# Side-chain changes in a minibinder against a Flavobacteriales DUF362 protein

The surface this binder covers on its target, a DUF362 domain-containing protein from Flavobacteriales, is assembled from helices, strands and loops, and it mixes many acidic side chains with exposed hydrophobic ones. The binder is an 82-residue minibinder that started out facing this surface mostly with its first helix.

Target sequence: MKVYTEFINDESLIFRTRTLLQFGDSWDLIGSIVMKNPGSAKPGKGIDNVIAEKLSKYYNEKINSECWFVSDGDPTMRDILPIFNGNYVNKNFKLDGVIQIFNLYNICSPNVDFAHKKGNETQSPFLLPDVDAMILDFKKKPVYIGFGDFYTNKKSKNIAFLKNSAVKIFEFVKKSAFDYLEDDFLIDEQYYHKNHFYHPQFLNKPSKREKYLPTLEKFANFYEEN

Starting binder sequence: SEDADELIRLARRITRIILVDIYSPVSKRSTPEAEAWKAEARGFLARIAALRASDDPREALEQARALYRELDAVVDRFKASR

A model of the two together, with the target as the first chain:
Amino acid sequence: MKVYTEFINDESLIFRTRTLLQFGDSWDLIGSIVMKNPGSAKPGKGIDNVIAEKLSKYYNEKINSECWFVSDGDPTMRDILPIFNGNYVNKNFKLDGVIQIFNLYNICSPNVDFAHKKGNETQSPFLLPDVDAMILDFKKKPVYIGFGDFYTNKKSKNIAFLKNSAVKIFEFVKKSAFDYLEDDFLIDEQYYHKNHFYHPQFLNKPSKREKYLPTLEKFANFYEEN
Amino acid sequence: SEDADELIRLARRITRIILVDIYSPVSKRSTPEAEAWKAEARGFLARIAALRASDDPREALEQARALYRELDAVVDRFKASR
Repeated sequence: MKVYTEFINDESLIFRTRTLLQFGDSWDLIGSIVMKNPGSAKPGKGIDNVIAEKLSKYYNEKINSECWFVSDGDPTMRDILPIFNGNYVNKNFKLDGVIQIFNLYNICSPNVDFAHKKGNETQSPFLLPDVDAMILDFKKKPVYIGFGDFYTNKKSKNIAFLKNSAVKIFEFVKKSAFDYLEDDFLIDEQYYHKNHFYHPQFLNKPSKREKYLPTLEKFANFYEEN
Repeated sequence: SEDADELIRLARRITRIILVDIYSPVSKRSTPEAEAWKAEARGFLARIAALRASDDPREALEQARALYRELDAVVDRFKASR
């Protein structure tokens, strides 16, 4: 598993604006995940010209190689694997390609409270993702929703953006060929909690993921080759 | 619609040019020149956001294409100033 990450520094904050999780050697898109905000901001090694060319082809743009790094990932990124390959439901689907990691905020933060505090203070254009473009980037592949209740923080100055983003992403998944979610997403926060949108880190504990296993099985089965 | 989807794709391309080619190189600097470039970049971001909010995607797409051409000249001016 290789992780390619774009890091941007602005206002003494660190933003992780694009992240690709590669399994095997393929650069083909196999899925996407939407989480809360990036975790600890520790860039890996700088990328070489070969990787820069692969990224430029993937994004169909000339990337700034000074902003891009390669690593083996962090614990949260490693927790994505068992959601996609079926390990949580006693299966072992082969993954070969790229999973796109998206977030509702791009700020690197040790926790959700810090992310919301800095999100209220910053004027940086790197904070907020382009959700309409994100949805286009899903490209008819499965999308795992893992942002929990991040979009419900009433103290956030961006609450309207966060709620609108969550609704758009949920509705895309419900209308897609890869719907794995049972409940309708409503503006009412009560329905909101019924979907849970469990973050990968929440699921790494057996007692926490037990209640979500039927949903995890539906999602992982999109990768069944039988 | 196809025009609305193409507008989103072009707007993302414009936004990334602004952020990567102009904003990012000066983002850590506090000089008056760096702040002026950051302000110009934010001006372009506001213009593209307004086009995306338009209820006429065809007209907005034409204006975004014009903005894309304008941005080529702005990037050249920025590179010449470095």

Every structure and every verdict on binding here came from computation, not from experiment. Each mutant was built on the running best and compared with it.

## S30D

S30D was predicted to be tolerated, with no real gain or loss. Binder position 30 lay in a loop, where neither serine nor aspartate kept up any contact with the target. The new negative charge apparently had nothing to act on, and the starting design remained the running best.

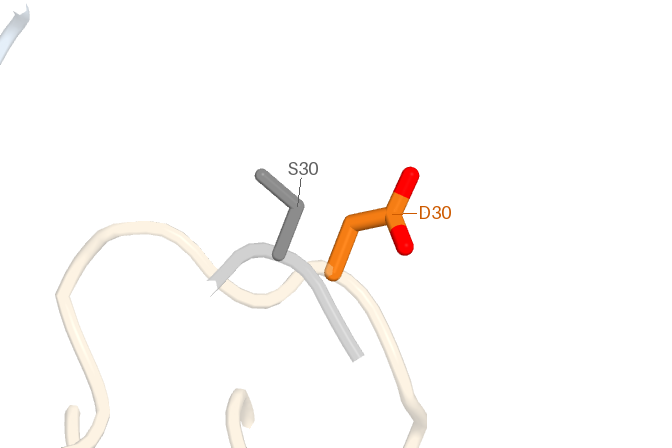
S30D, with the old side chain in gray and the new one in orange; target residues are blue in the close-ups, but none is near enough to be drawn here. Here and below, any dashes link polar atoms that lie close in one sampled model; some don't hold up in repeat predictions, and the text doesn't count them.

## R16Y

The prediction for R16Y, in the first helix, was also neutral. The binder's Arg16 had formed a salt bridge with target Glu6 while lying against target Arg18, a like charge. Tyrosine rested against both residues without carrying a charge itself. Giving up an attraction and a repulsion together may have roughly cancelled out. Arg16 was retained.

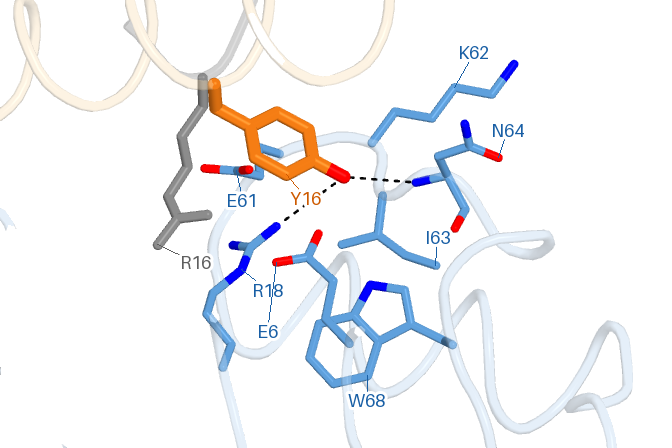
R16Y, with target residues including Glu6, Arg18, Glu61 and Asn64.

## V20I+R42F

Together, V20I+R42F were predicted to be highly advantageous, and this mutant became the running best. In the binder's first helix, Val20 had touched the polar target residue Asn64, whereas the larger Ile20 met target Ile8 and Phe126, more natural partners for an aliphatic side chain. Binder Arg13 also gained a hydrogen bond to the backbone of target Asn60.

Position 42, in the second helix, made no lasting target contact as either arginine or phenylalanine. That makes Ile20 the likelier contributor, but the two changes were never separated, so the gain belongs to the pair.

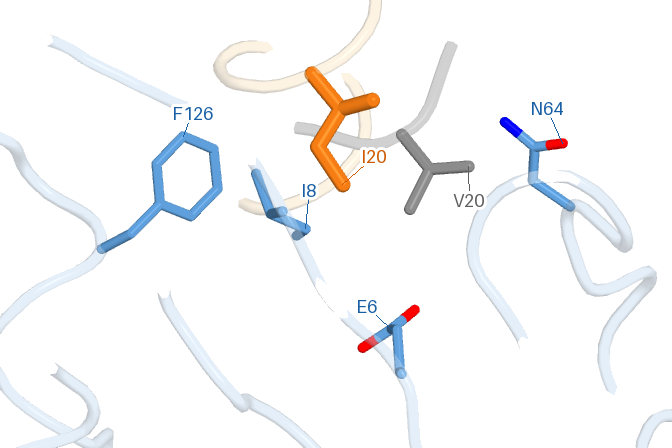
V20I, with target Glu6, Ile8, Asn64 and Phe126.

## S24L

S24L came out as advantageous in the prediction and was carried forward. Ser24, in the loop just after the binder's first helix, had only grazed target Asn9. Leucine settled against target Ile8, Asp10 and Phe126, probably extending the hydrophobic cover that binder Ile20 gave this patch. Elsewhere, binder Arg16 picked up a salt bridge with target Glu61.

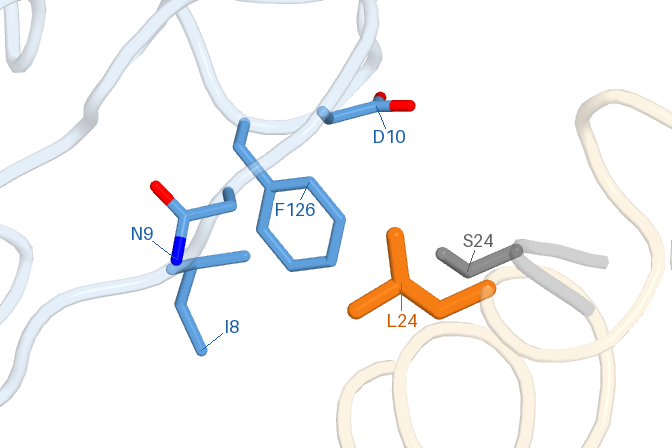
S24L, with target Ile8, Asn9, Asp10 and Phe126.

## R13M

R13M was predicted to be tolerated, leaving the running best as it was. The first helix lost the hydrogen bond from Arg13 to the backbone of target Asn60, and methionine found no stable contact in its place. That bond therefore seemed to be worth little, as is common for polar contacts that compete with water.

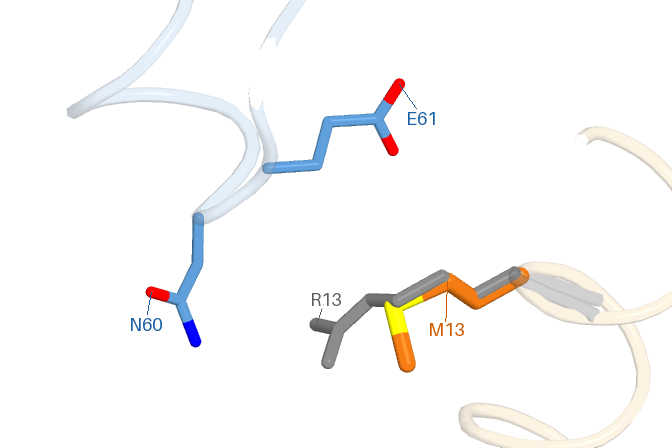
R13M, with target Asn60 and Glu61.

## L24A

For L24A, the predicted effect was severely damaging. Binder Leu24 had lain against target Ile8, Asp10 and Phe126, and alanine held on to none of them. A lone methyl group was presumably too short to reach the patch, so being nonpolar was not enough. Leucine stayed.

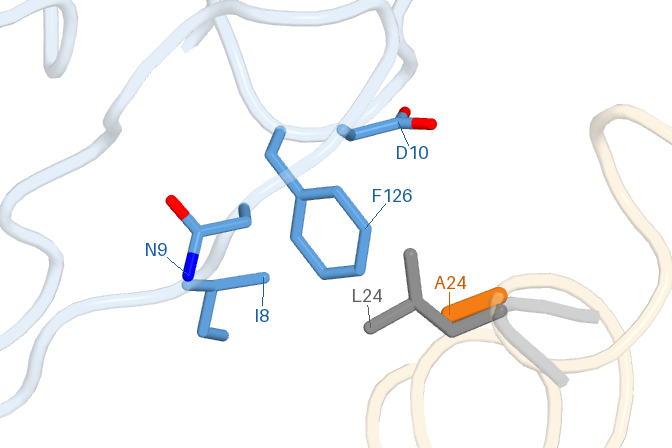
L24A, with target Ile8, Asn9, Asp10 and Phe126.

## L24M

L24M was predicted to be damaging, though less so than alanine, and was not kept. Methionine touched the same target residues as leucine (Ile8, Asp10 and Phe126), so the contacts alone did not explain the drop. Leucine's branched shape may have fitted more snugly, or the more flexible methionine may have cost more to hold in place.

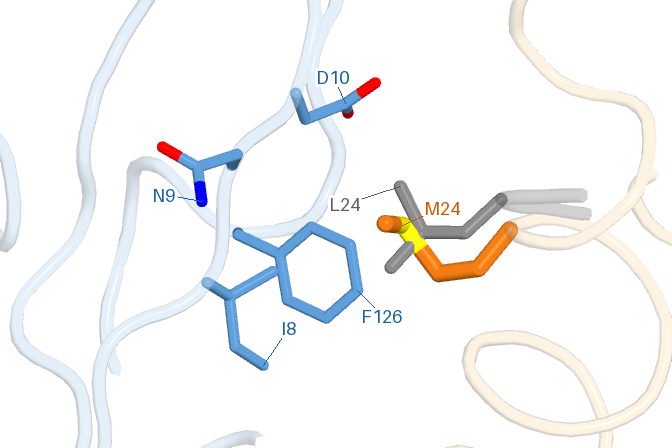
L24M, with target Ile8, Asn9, Asp10 and Phe126.

## I18A

The I18A mutant was predicted to be advantageous and took over as the running best. Neither isoleucine nor alanine at this first-helix position had a persistent contact with the target, so there was no direct explanation at the interface. Alanine suits helices better than the beta-branched isoleucine does, and a smaller side chain could have let the helix sit differently, but both ideas are conjecture.

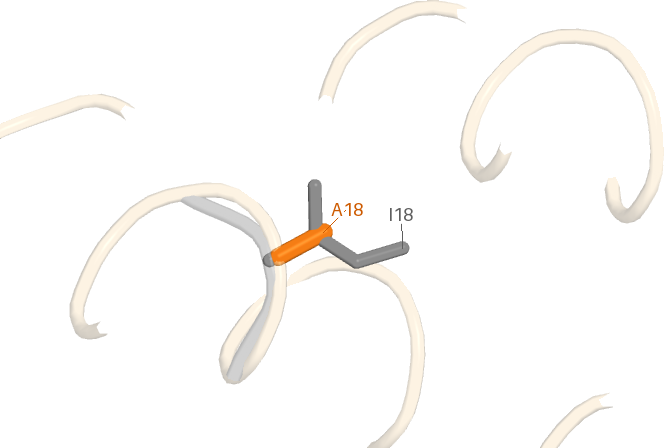
I18A, with no target residue near enough to be drawn.

## R13M

Made on the design that now carried Ala18, R13M was again predicted to be neutral. Binder Met13 only brushed target Asn60, where arginine had hydrogen-bonded to the backbone. Getting the same result in two backgrounds strengthened the inference that this bond was dispensable. With nothing gained, Arg13 remained.

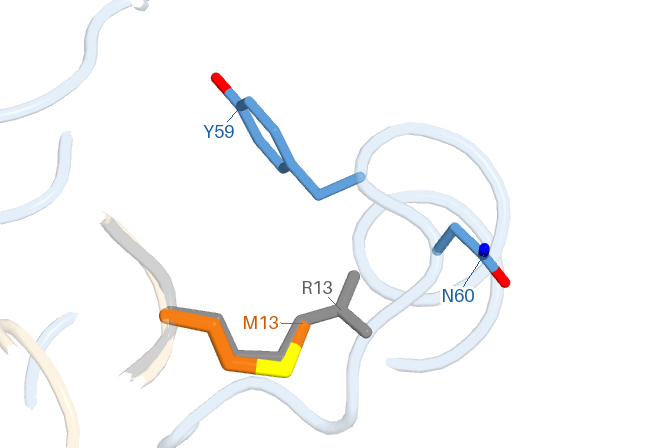
R13M, with target Tyr59 and Asn60.

## L24P

L24P was predicted to be very damaging and was discarded. In the current running best, binder Leu24 leaned on target Asp10 and Phe126, while proline made no sustained contact. Binder Arg16 also came to rest against target Arg18. Proline restricts the backbone and may have reshaped the loop, although the alanine mutant suggested that losing leucine's contacts could be reason enough.

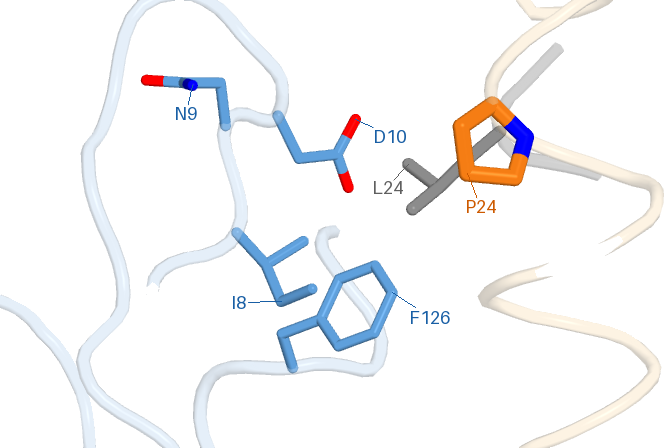
L24P, with target Ile8, Asn9, Asp10 and Phe126.

## D5W+I8R

The prediction for D5W+I8R, both early in the first helix, was strongly damaging, and neither change was kept. Binder Trp5 lay against target Leu136, just as Asp5 had. Binder Ile8 had covered target Asp132, Ala133 and Leu136, whereas arginine left the two nonpolar residues and formed salt bridges with target Asp130 and Asp132.

Those aspartates were already paired with binder Arg52, which now lost its bridge to Asp132. The mutant may thus have traded hydrophobic packing for competition between two arginines, although a cost from tryptophan could not be excluded. New contacts farther along, from binder Arg13 to target Glu61 and from binder Ile20 and Asp21 to target Asn64, did not compensate.

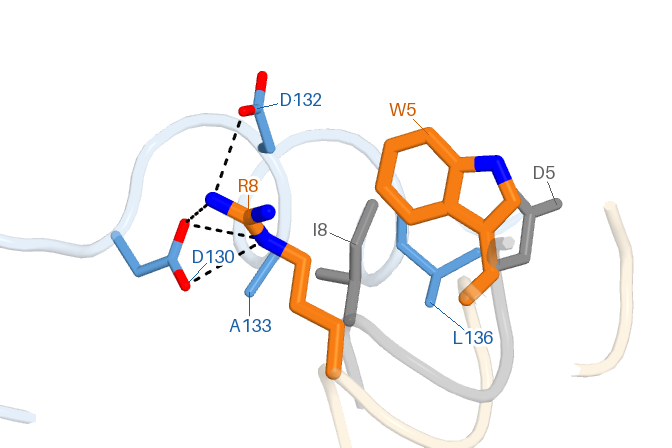
D5W+I8R, with target Asp130, Asp132, Ala133 and Leu136.

## R16H+R52Y

R16H+R52Y was predicted to be heavily damaging, so both arginines stayed. Binder His16 sat against target Arg18 and lacked the salt bridge to target Glu6. In the second helix, Tyr52 only skimmed target Asp130, where Arg52 had bridged both Asp130 and Asp132. Binder Leu24 also lost target Phe126, while binder Ile20 gained contact with target Asn64.

Since tyrosine at position 16 had been tolerated without the Glu6 bridge, the loss of Arg52 is a plausible cause. That earlier mutant involved a different side chain and background, however, so the blame cannot be assigned.

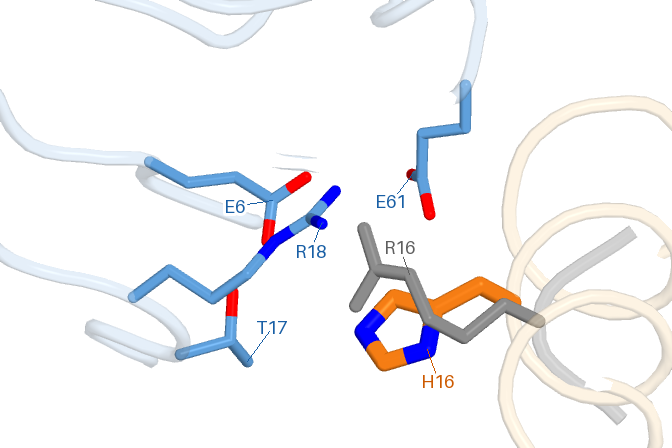
R16H, with target Glu6, Thr17, Arg18 and Glu61.

## D5E+L24S

Combining D5E+L24S was predicted to be damaging, and the running best stood. Binder Glu5 preserved both the negative charge and the contact with target Leu136. Returning position 24 to serine exchanged the packing against target Asp10 and Phe126 for a glancing touch on Asn9. As this reversed a change that had been favorable alone, it probably accounted for the decline.

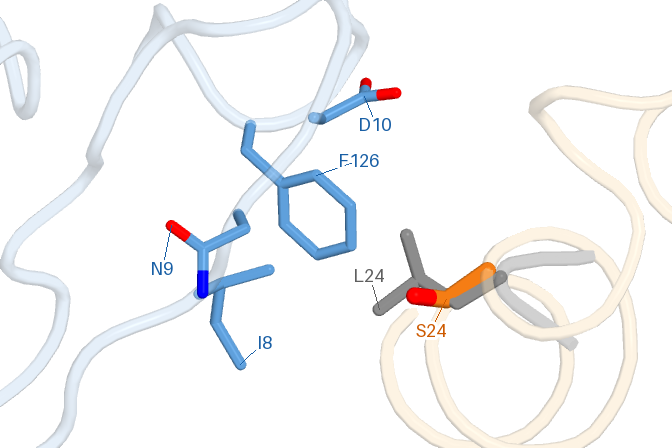
L24S, with target Ile8, Asn9, Asp10 and Phe126.

## R12M

R12M was predicted to be tolerated but brought no improvement, so it was not adopted. Arg12, in the binder's first helix, had touched target Ala133 and formed a salt bridge with Asp137. Methionine kept Ala133 and reached target Asp130.

The salt bridges from binder Arg16 to target Glu6 and from binder Arg52 to target Asp132 also disappeared, while binder Arg13, Arg16 and Ile20 gained contacts with target Glu61, Arg18 and Asn64, respectively. Perhaps the added packing offset the losses, or perhaps those particular bridges contributed little.

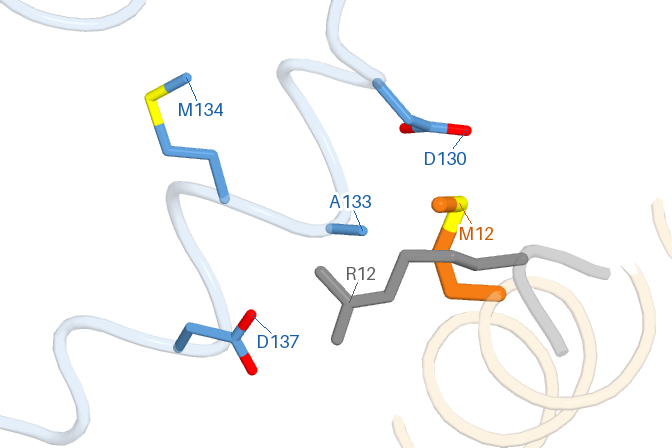
R12M, with target Asp130, Ala133, Met134 and Asp137.

## R16E+K28L

In the prediction, R16E+K28L was severely damaging, and the pair was dropped. Binder Glu16 lost the bridge to target Glu6 and found no regular partner, not even the positive target Arg18. In the binder's loop, Lys28 had made no lasting contact, and leucine only just reached target Glu11. Binder Arg9 lost target Leu136 and binder Leu24 lost target Phe126, while binder Ile20 gained target Asn64.

Repulsion between Glu16 and the target's Glu6 and Glu61 may have shifted the helix. Both changes also made the binder less positive against an acidic surface, and neither was tested alone.

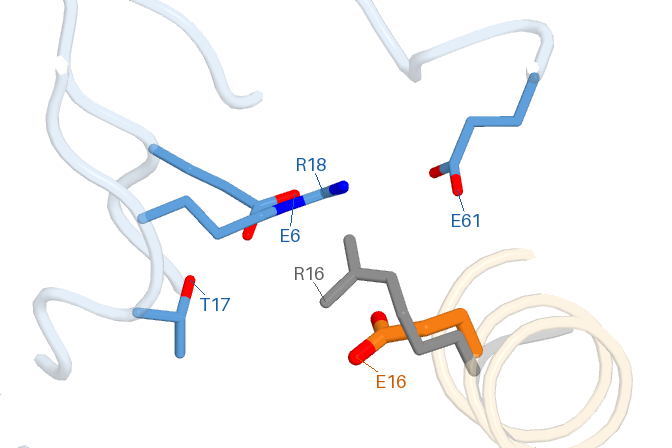
R16E, with target Glu6, Thr17, Arg18 and Glu61.

## The resulting design

The best design overall carried I18A+V20I+S24L+R42F. It was predicted to be far better than the start, and its interface was modelled with confidence.

Final binder sequence: SEDADELIRLARRITRIALIDIYLPVSKRSTPEAEAWKAEAFGFLARIAALRASDDPREALEQARALYRELDAVVDRFKASR

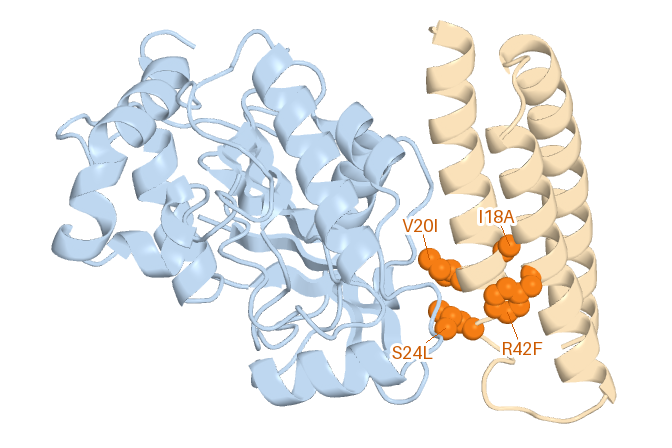
The whole final complex, with the target in pale blue, the binder in pale orange and the side chains that differ from the start as orange spheres.

## What this target wants from a binder

The predictions favored hydrophobic cover around target Phe126, supplied by binder Leu19, Ile20 and Leu24, with binder Tyr23 hydrogen-bonding to target Asp10. The evidence was clearest at position 24, where leucine was preferred to methionine and serine, and greatly preferred to alanine and proline. Ile20 was favored only as a pair with Phe42, and positions 19 and 23 were never varied. Away from the contacts, alanine was favored over isoleucine at position 18.

At the other end of the site, the favored arrangement had binder Ile8 against target Ala133 and Leu136, and binder Arg52 paired with target Asp130 and Asp132. Support for both came only from double mutants.

Several polar contacts appeared replaceable: binder positions 12 and 13 accepted methionine, and position 16 accepted tyrosine in the starting design. The predictions argued against shrinking Leu24 and, less certainly, against a charge at binder position 8, an acid at position 16 or the removal of Arg52.